Fitting a nanobody to the ribosomal silencing factor RsfS

A protein surface that mixes greasy side chains with acidic ones poses an awkward problem for a binder. Covering the hydrocarbon is favorable, but covering a carboxylate strips away water that must be replaced by other polar partners. The ribosomal silencing factor RsfS from Candidatus Tectomicrobia presents such a site, with leucines, isoleucines and aromatic rings lying among aspartates and a glutamate.

The target sequence was: MLSIEEKTRICALAADSRKANGILVLDVGPLSSIADRFLICSGSSDRQVRAIADAIREELSKQGEKPLAVEGYDQGTWILIDCADLILHVFDDETREFYNLEHLWHQAAKIDVAGLSPAPVAGG

The binder, a nanobody (VHH), started as: EVQLVESGGGLVQAGDSLRLSCTASGRTRGIYGMAWFRQAPGKEREFVSVIKLIPIKTDYADSVRGRFSISADSAKNTVYLQMNSLKPEDTAVYYCAVDRRSPTTVSREPEKYDHWGQGTQVTVSS

Structure prediction before any mutation:
């Protein structure tokens, strides 16, 4: 089983490989028993959202990791991948703004992931 | 596996309030929501209320809407059901249940819930 550090890095890099917008990792473990971390990112279309989720699932599969649940894949507006201690949220941009999970979890510490491209400001 | 412990039931008069608690322990990862159902003697188990945790969403049976309020303390793995303006028809065993299948979707169907507590009796006399 991957450590939470390895799992976070693999998933973040997979999302980055598909040009995911605004990859954000939150340390939610002190605030909730649901998971230790959330990874939040977005794509500009349902096709990109699914491609980001596909890349994440493929990289986890290479490591022998199987998600507990995957929801929302067909719609491509919010794909949730529950990997036990890490939950991935891949939104389209509009749905990300609507749910605003990063505001809801604003007290969670942000975790830096080495090797990611810098997050672009609009248009990126 | 997860263990659910309900508490707060009892015998009260019509018009009174009660607060039920359900605390989850053990394997609590992958719990997406918690619900209350109730069962009166000779009747089927019926939906009362549910709270989803990612994001927070609630739903209520029409018969309790406006009188009952569900809330959660995620740090304590506990859900609460505040029951106000109780009526004799609220008399039932109240069961807590967990949803491990649908991260964001609310369901009123008991078969969508994966694990159940043993229940706590609520009796409302007229």
């Amino acid at each position: 089983m991957l450590s939470i550090e390895e799992k976070t890095r693999i998933c973040a890099l997979a999302a980055d490989s598909r040009k995911a917008n605004g990859i954000l990792v939150l340390d939610v473990g002190p605030l909730s028993s649901i998971a230790d971390r959330f990874l939040i990112c977005s794509g500009s279309s349902d096709r990109q959202v699914r491609a980001i989720a596909d890349a994440i699932r493929e990289e986890l599969s290479k490591q022998g990791e199987k998600p507990l649940a995957v929801e929302g894949y067909d719609q491509g507006t919010w794909i949730l991948i529950d990997c036990a201690d890490l939950i991935l949220h891949v939104f389209d941009d509009e749905t990300r703004e609507f749910y605003n999970l990063e505001h809801l979890w604003h007290q969670a510490a942000k975790i830096d992931v080495a090797g990611l491209s810098p997050a672009p400001v609009a248009g990126g | 596996e997860v263990q659910l412990v309900e508490s707060g039931g009892g015998l009260v008069q019509a018009g009174d309030s009660l607060r039920l608690s359900c605390t989850a322990s053990g394997r609590t990862r992958g719990i997406y929501g918690m619900a209350w159902f109730r069962q009166a003697p000779g009747k089927e188990r019926e939906f009362v209320s549910v709270i989803k945790l990612i994001p927070i969403k609630t739903d209520y049976a029409d018969s309790v809407r406006g009188r009952f309020s569900i809330s959660a303390d995620s740090a304590k793995n506990t859900v609460y059901l505040q029951m106000n303006s109780l009526k004799p028809e609220d008399t039932a065993v109240y069961y807590c249940a967990v949803d491990r299948r649908s991260p964001t979707t609310v369901s009123r169907e008991p078969e969508k819930y994966d694990h159940w507590g043993q229940g706590t009796q609520v009796t409302v006399s007229s």

All structures were computer models of the two proteins together, and all outcomes were predicted from them rather than measured. In each round, a script edited the best design so far. Residues are numbered sequentially along each chain, without an antibody numbering scheme.

Round 1 tried T104F in the binder's CDR3 loop. The starting design had no reliable placement on the target, so the threonine had no contacts to assign. Predicted affinity decreased. The variant could not be placed reliably either, leaving no structural explanation, and the starting design was retained.

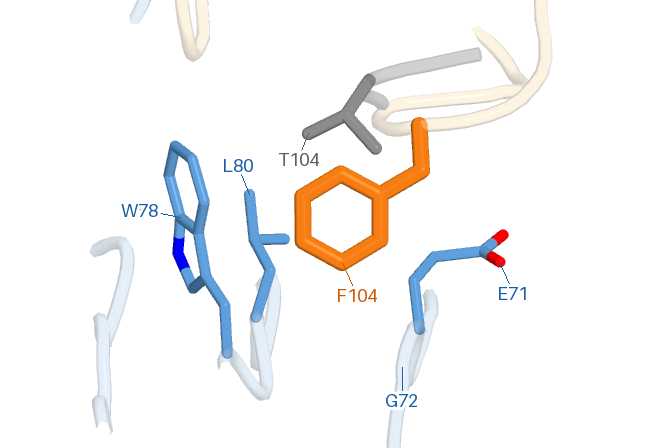
T104F, with the old side chain in gray, the new one in orange, and target E71, G72, W78 and L80 in blue. These views use one predicted model apiece and draw its polar contacts as dashes; the text goes by what most predictions agree on, which may be fewer bonds.

Round 2 combined two CDR3 edits, R101D+T104L, again at residues with no known contacts. Computed binding went up, and this became the best design so far. The complex now had a defined arrangement: binder L104 lay against target E71, W78 and L80 and made a backbone hydrogen bond to E71, while binder D101 only grazed target A69. Leucine plausibly suited the nonpolar side chains on these target strands, although this round could not divide the credit between the edits.

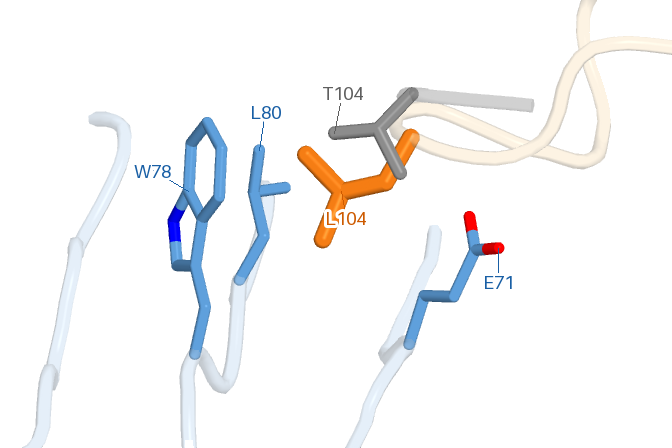
T104L beside target E71, W78 and L80.

Round 3 made R29W in CDR1. The arginine had engaged a target loop, forming a salt bridge with D36, hydrogen bonding to the backbone of S33 and resting on I34 and A35. Predicted affinity decreased sharply, and the model no longer settled on a binding arrangement. Tryptophan offers ample packing surface, but probably could not replace the charged, hydrogen-bonding tip of arginine.

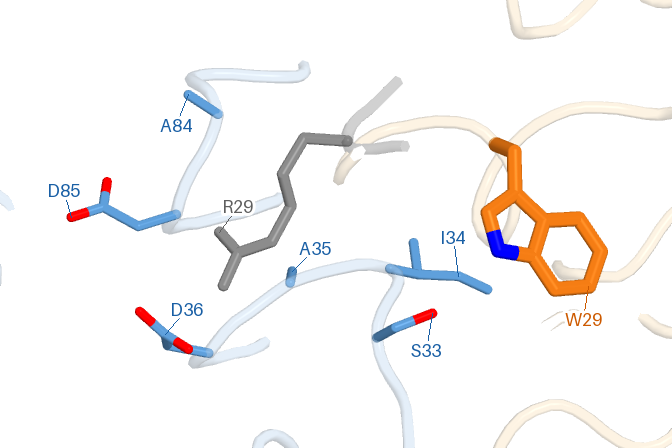
R29W near target S33, I34, A35 and D36.

Round 4 introduced G30Y at the neighboring CDR1 glycine, which had only brushed target D82. Computed binding went down steeply, with no dependable placement for the variant. There may have been no room for a ring, or the loop may have needed the backbone freedom of glycine.

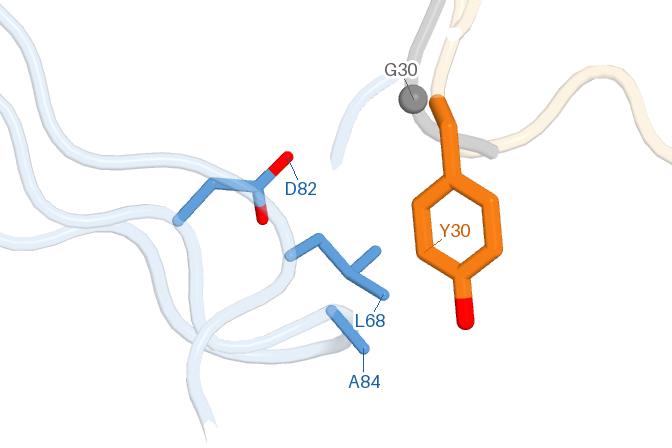
G30Y with target L68, D82 and A84.

In round 5, T105E replaced a CDR3 threonine that had made two hydrogen bonds to target E71, one involving backbone. Predicted affinity decreased. The new contacts were uncertain, but placing one glutamate beside another would be expected to exchange a favorable polar pairing for charge repulsion.

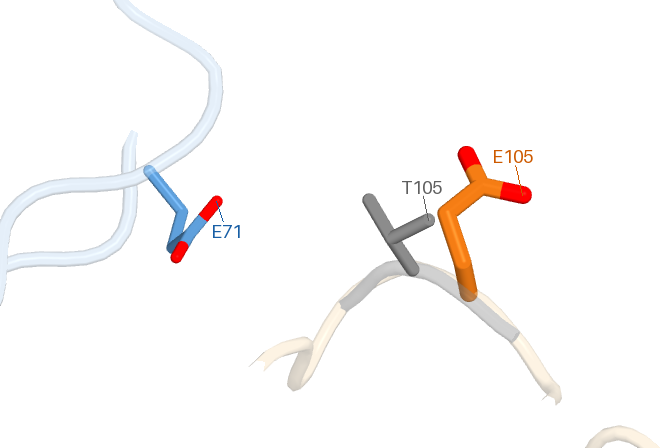
T105E next to target E71.

Round 6 tested R29H, changing the arginine that lay along target S33 to A35 and paired with D36. Computed binding fell far below that of the best design so far, and the complex became ill defined. Histidine is shorter and mostly uncharged at neutral pH, so it probably lacked both the reach and the charge for the salt bridge.

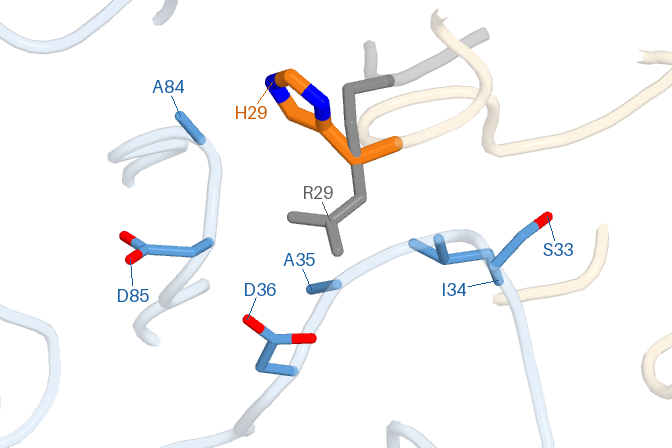
R29H alongside target S33, I34, A35 and D36.

Round 7 moved to CDR2 with I54G, removing a side chain that had rested against target I34. The result was a large decrease in predicted affinity, with no trustworthy model of the contacts. Glycine likely gave up nonpolar packing and may also have loosened the loop.

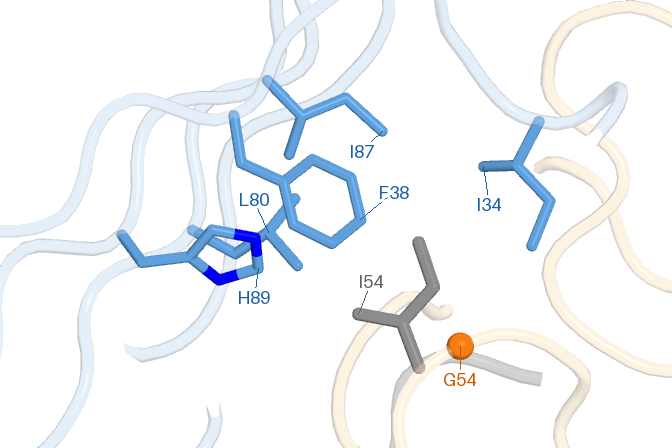
I54G among target I34, F38, L80, I87 and H89.

Round 8 paired edits in CDR2 and CDR3, L53F+S102F. The leucine had made only glancing contact with target I34, as had the serine with target E71. Computed binding went down a long way, and the binder's position was unresolved. Either ring might have crowded the interface, since a light contact does not necessarily mean there is space to fill.

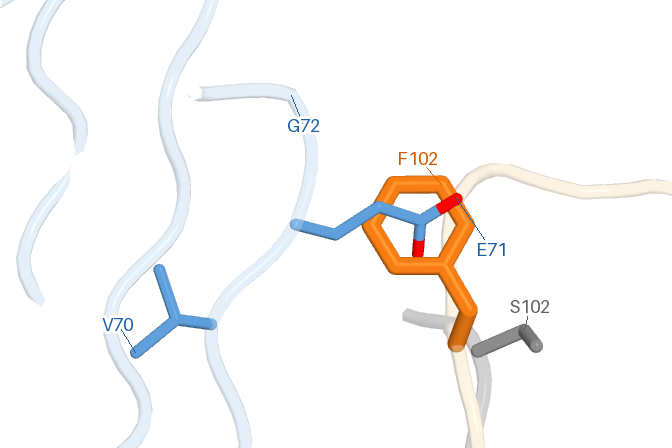
S102F beside target V70, E71 and G72.

Round 9 made L104S in the binder, where leucine had covered target E71, W78 and L80 and formed a backbone hydrogen bond to E71. Predicted affinity decreased greatly, and no clear complex emerged. Because binder D101 was still present, this showed that the leucine mattered in its own right, presumably through packing that a small polar serine could not supply.

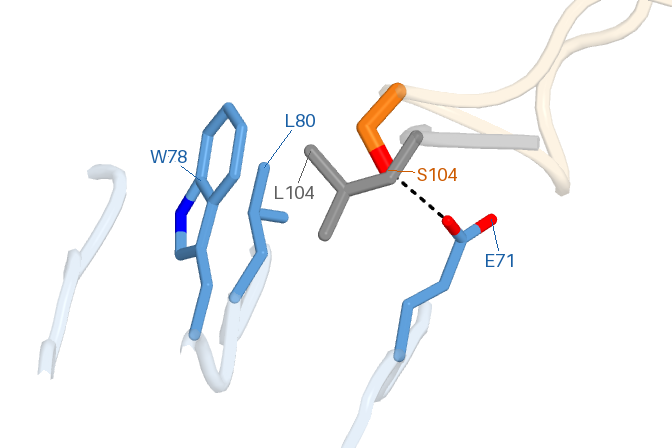
Binder L104S with target E71, W78 and L80.

Round 10 tried L104H on the same leucine, the one facing target E71, W78 and L80. Computed binding again went down heavily, leaving the contacts undetermined. Histidine has more bulk than serine, but its flat, polar ring was apparently a poor substitute for branched hydrocarbon.

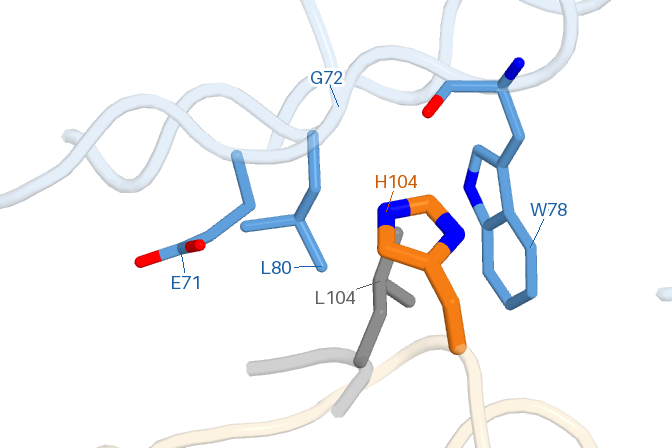
Binder L104H near target E71, G72, W78 and L80.

Round 11 offered those three target residues a glutamine in place of the leucine, through L104Q. Predicted affinity decreased, though less severely than with serine or histidine. This variant also lacked a reliable placement. Its flexible methylene groups may have mimicked part of leucine, while its amide remained ill suited to a nonpolar patch.

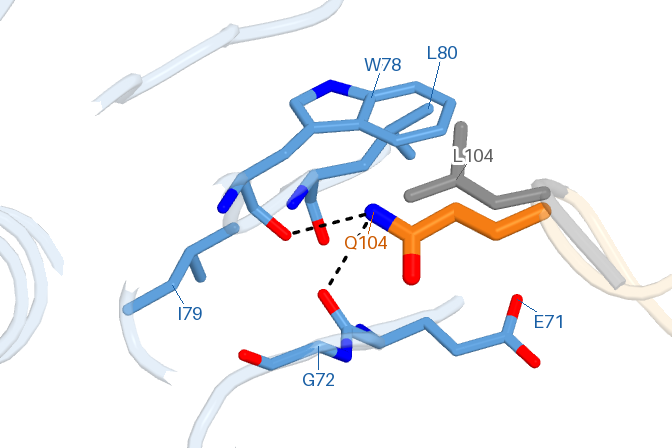
Binder L104Q alongside target E71, W78, I79 and L80.

Round 12 applied I54P+L104F to the binder. The isoleucine had touched target I34, and the leucine target E71, W78 and L80. Computed binding dropped sharply, and the model found no convincing fit. Proline could have distorted CDR2, and phenylalanine had already fared poorly at position 104, but their effects could not be separated here.

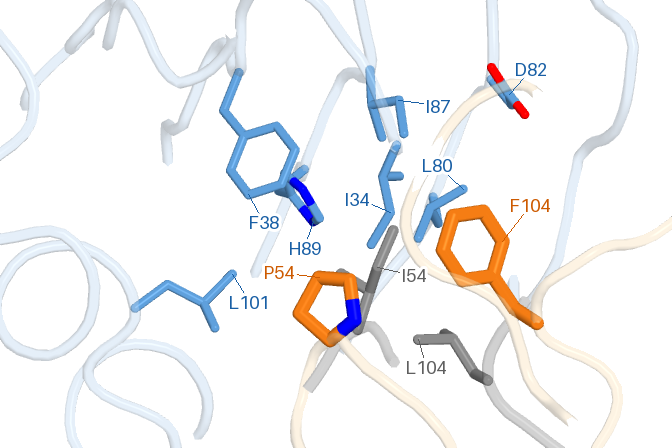
Binder I54P+L104F with target residues including I34, F38, L80 and I87.

Round 13 changed two CDR1 residues with G30V+Y32L. The glycine had lightly touched target D82, while the tyrosine had leaned on target A69 and D82 and hydrogen bonded to the latter. Predicted affinity decreased by a wide margin, and the new contacts could not be established. Leucine has no hydroxyl to offer the aspartate, and valine restricts the backbone more than glycine, so either edit could have been responsible.

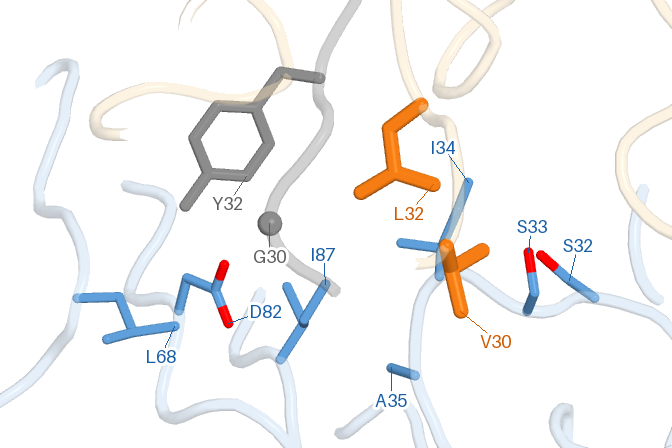
G30V+Y32L with target residues including I34, L68, D82 and I87.

Round 14 made I56M in CDR2, where the isoleucine had no consistent contact with the target. Predicted affinity increased, and the edit was carried forward with R101D+T104L. The methionine reached the target's own L104, in a helix, probably helped by its longer, unbranched side chain. Elsewhere, binder framework residue A75 gained a backbone-to-backbone hydrogen bond with target L31, so part of the benefit may have come from a shift in how the nanobody sat.

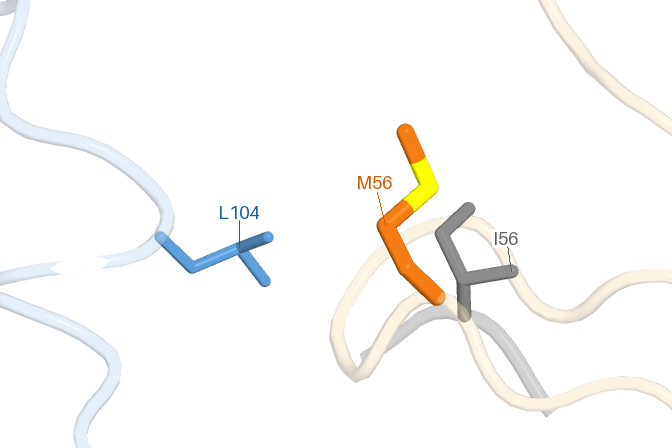
I56M next to target L104.

Round 15 tested R29A, trimming the arginine that had contacted target S33, I34, A35 and D36. Computed binding went down steeply, and the binder had no settled position. A methyl group is unlikely to crowd anything, which suggested that losing arginine's interactions was enough to explain the earlier results at this position too.

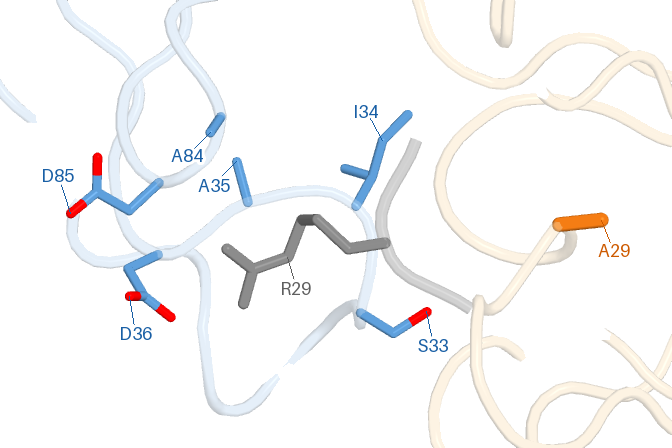
R29A beside target S33, I34, A35 and D36.

Round 16 brought together R29V+P103L. The arginine had held the target loop from S33 to D36, and the CDR3 proline had nestled against target A69, E71 and L80. There was a large decrease in predicted affinity, with no interpretable interface. Removing the arginine could account for that alone, so the round said little about the proline.

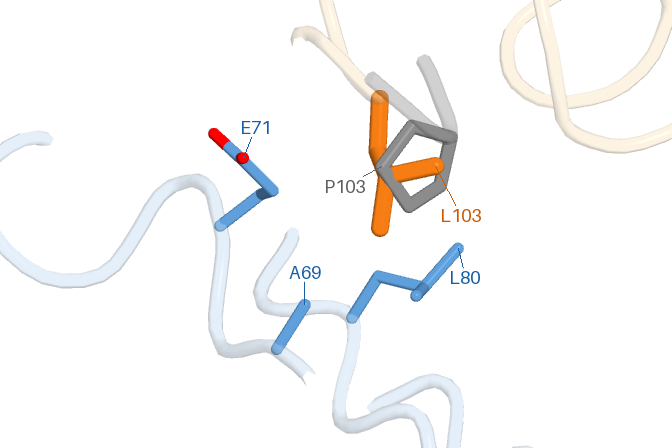
P103L near target A69, E71 and L80.

Round 17 tried I54T on an isoleucine that, in the best design so far, touched both target I34 and L80. Computed binding went down. Threonine kept the contact with L80 but lost I34, against which binder L53 now packed. Together with the larger loss for glycine, this suggested that position 54 favored nonpolar bulk, which threonine only partly preserved.

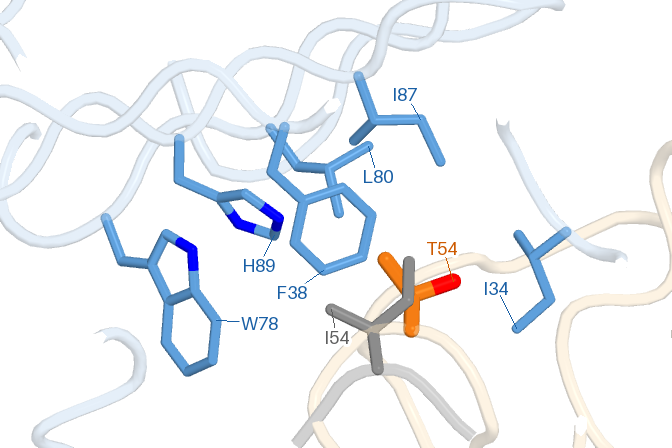
I54T among target I34, F38, W78, L80, I87 and H89.

Round 18 made P55D in CDR2, replacing a proline that had lain against target W78. Predicted affinity increased greatly, and the edit was kept. Aspartate still touched W78, and neighboring binder I54 gained a backbone hydrogen bond to target W105. The aspartate showed no salt bridge of its own, so a plausible reading is that removing proline's constraint let the loop adopt a better hydrogen-bonding geometry.

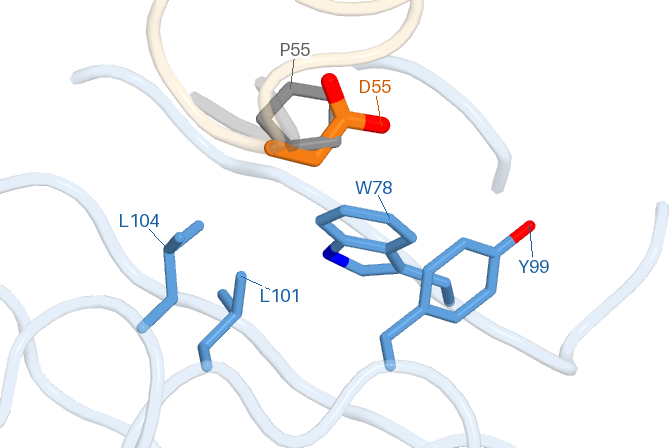
P55D with target W78, Y99, L101 and L104.

The best design overall carried P55D+I56M+R101D+T104L. It had a confidently modeled interface, and its predicted affinity was far higher than that of the starting nanobody.

Its sequence was: EVQLVESGGGLVQAGDSLRLSCTASGRTRGIYGMAWFRQAPGKEREFVSVIKLIDMKTDYADSVRGRFSISADSAKNTVYLQMNSLKPEDTAVYYCAVDRDSPLTVSREPEKYDHWGQGTQVTVSS

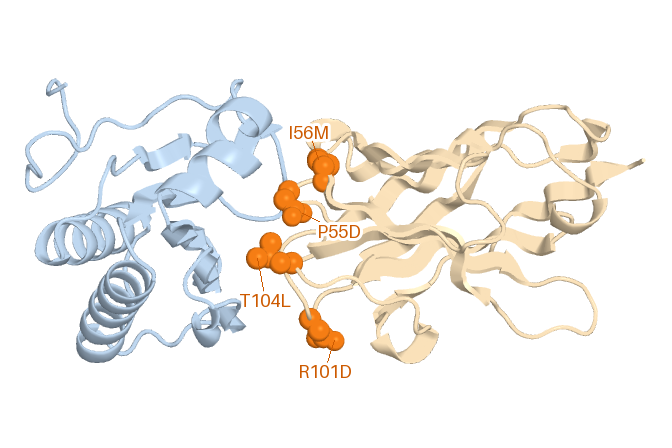
The whole final complex, with the target in pale blue, the binder in pale orange, and side chains that differ from the start as orange spheres.

Taken together, the predictions favored a binder that gave the target's acidic groups specific partners: arginine at position 29 for target D36 and its loop, tyrosine at 32 for target D82, and threonine at 105 for target E71. The nonpolar surface was best served by aliphatic side chains, with leucine at binder position 104 on target W78 and L80, proline at 103 beside it, and isoleucine at 54 on target I34. The tyrosine and proline were only changed in paired edits, so the case for them rested mainly on their contacts. Toward the target's helical residues, the models preferred aspartate over proline at binder position 55 and a flexible methionine at 56, while framework S74, A75 and N77 met target L31 to S33.

The same predictions argued against replacing binder R29, shrinking I54, putting a polar or aromatic residue at 104, or facing target E71 with an acid at 105. They also gave no support to adding bulk at the binder's lightly touching positions 30, 53 and 102.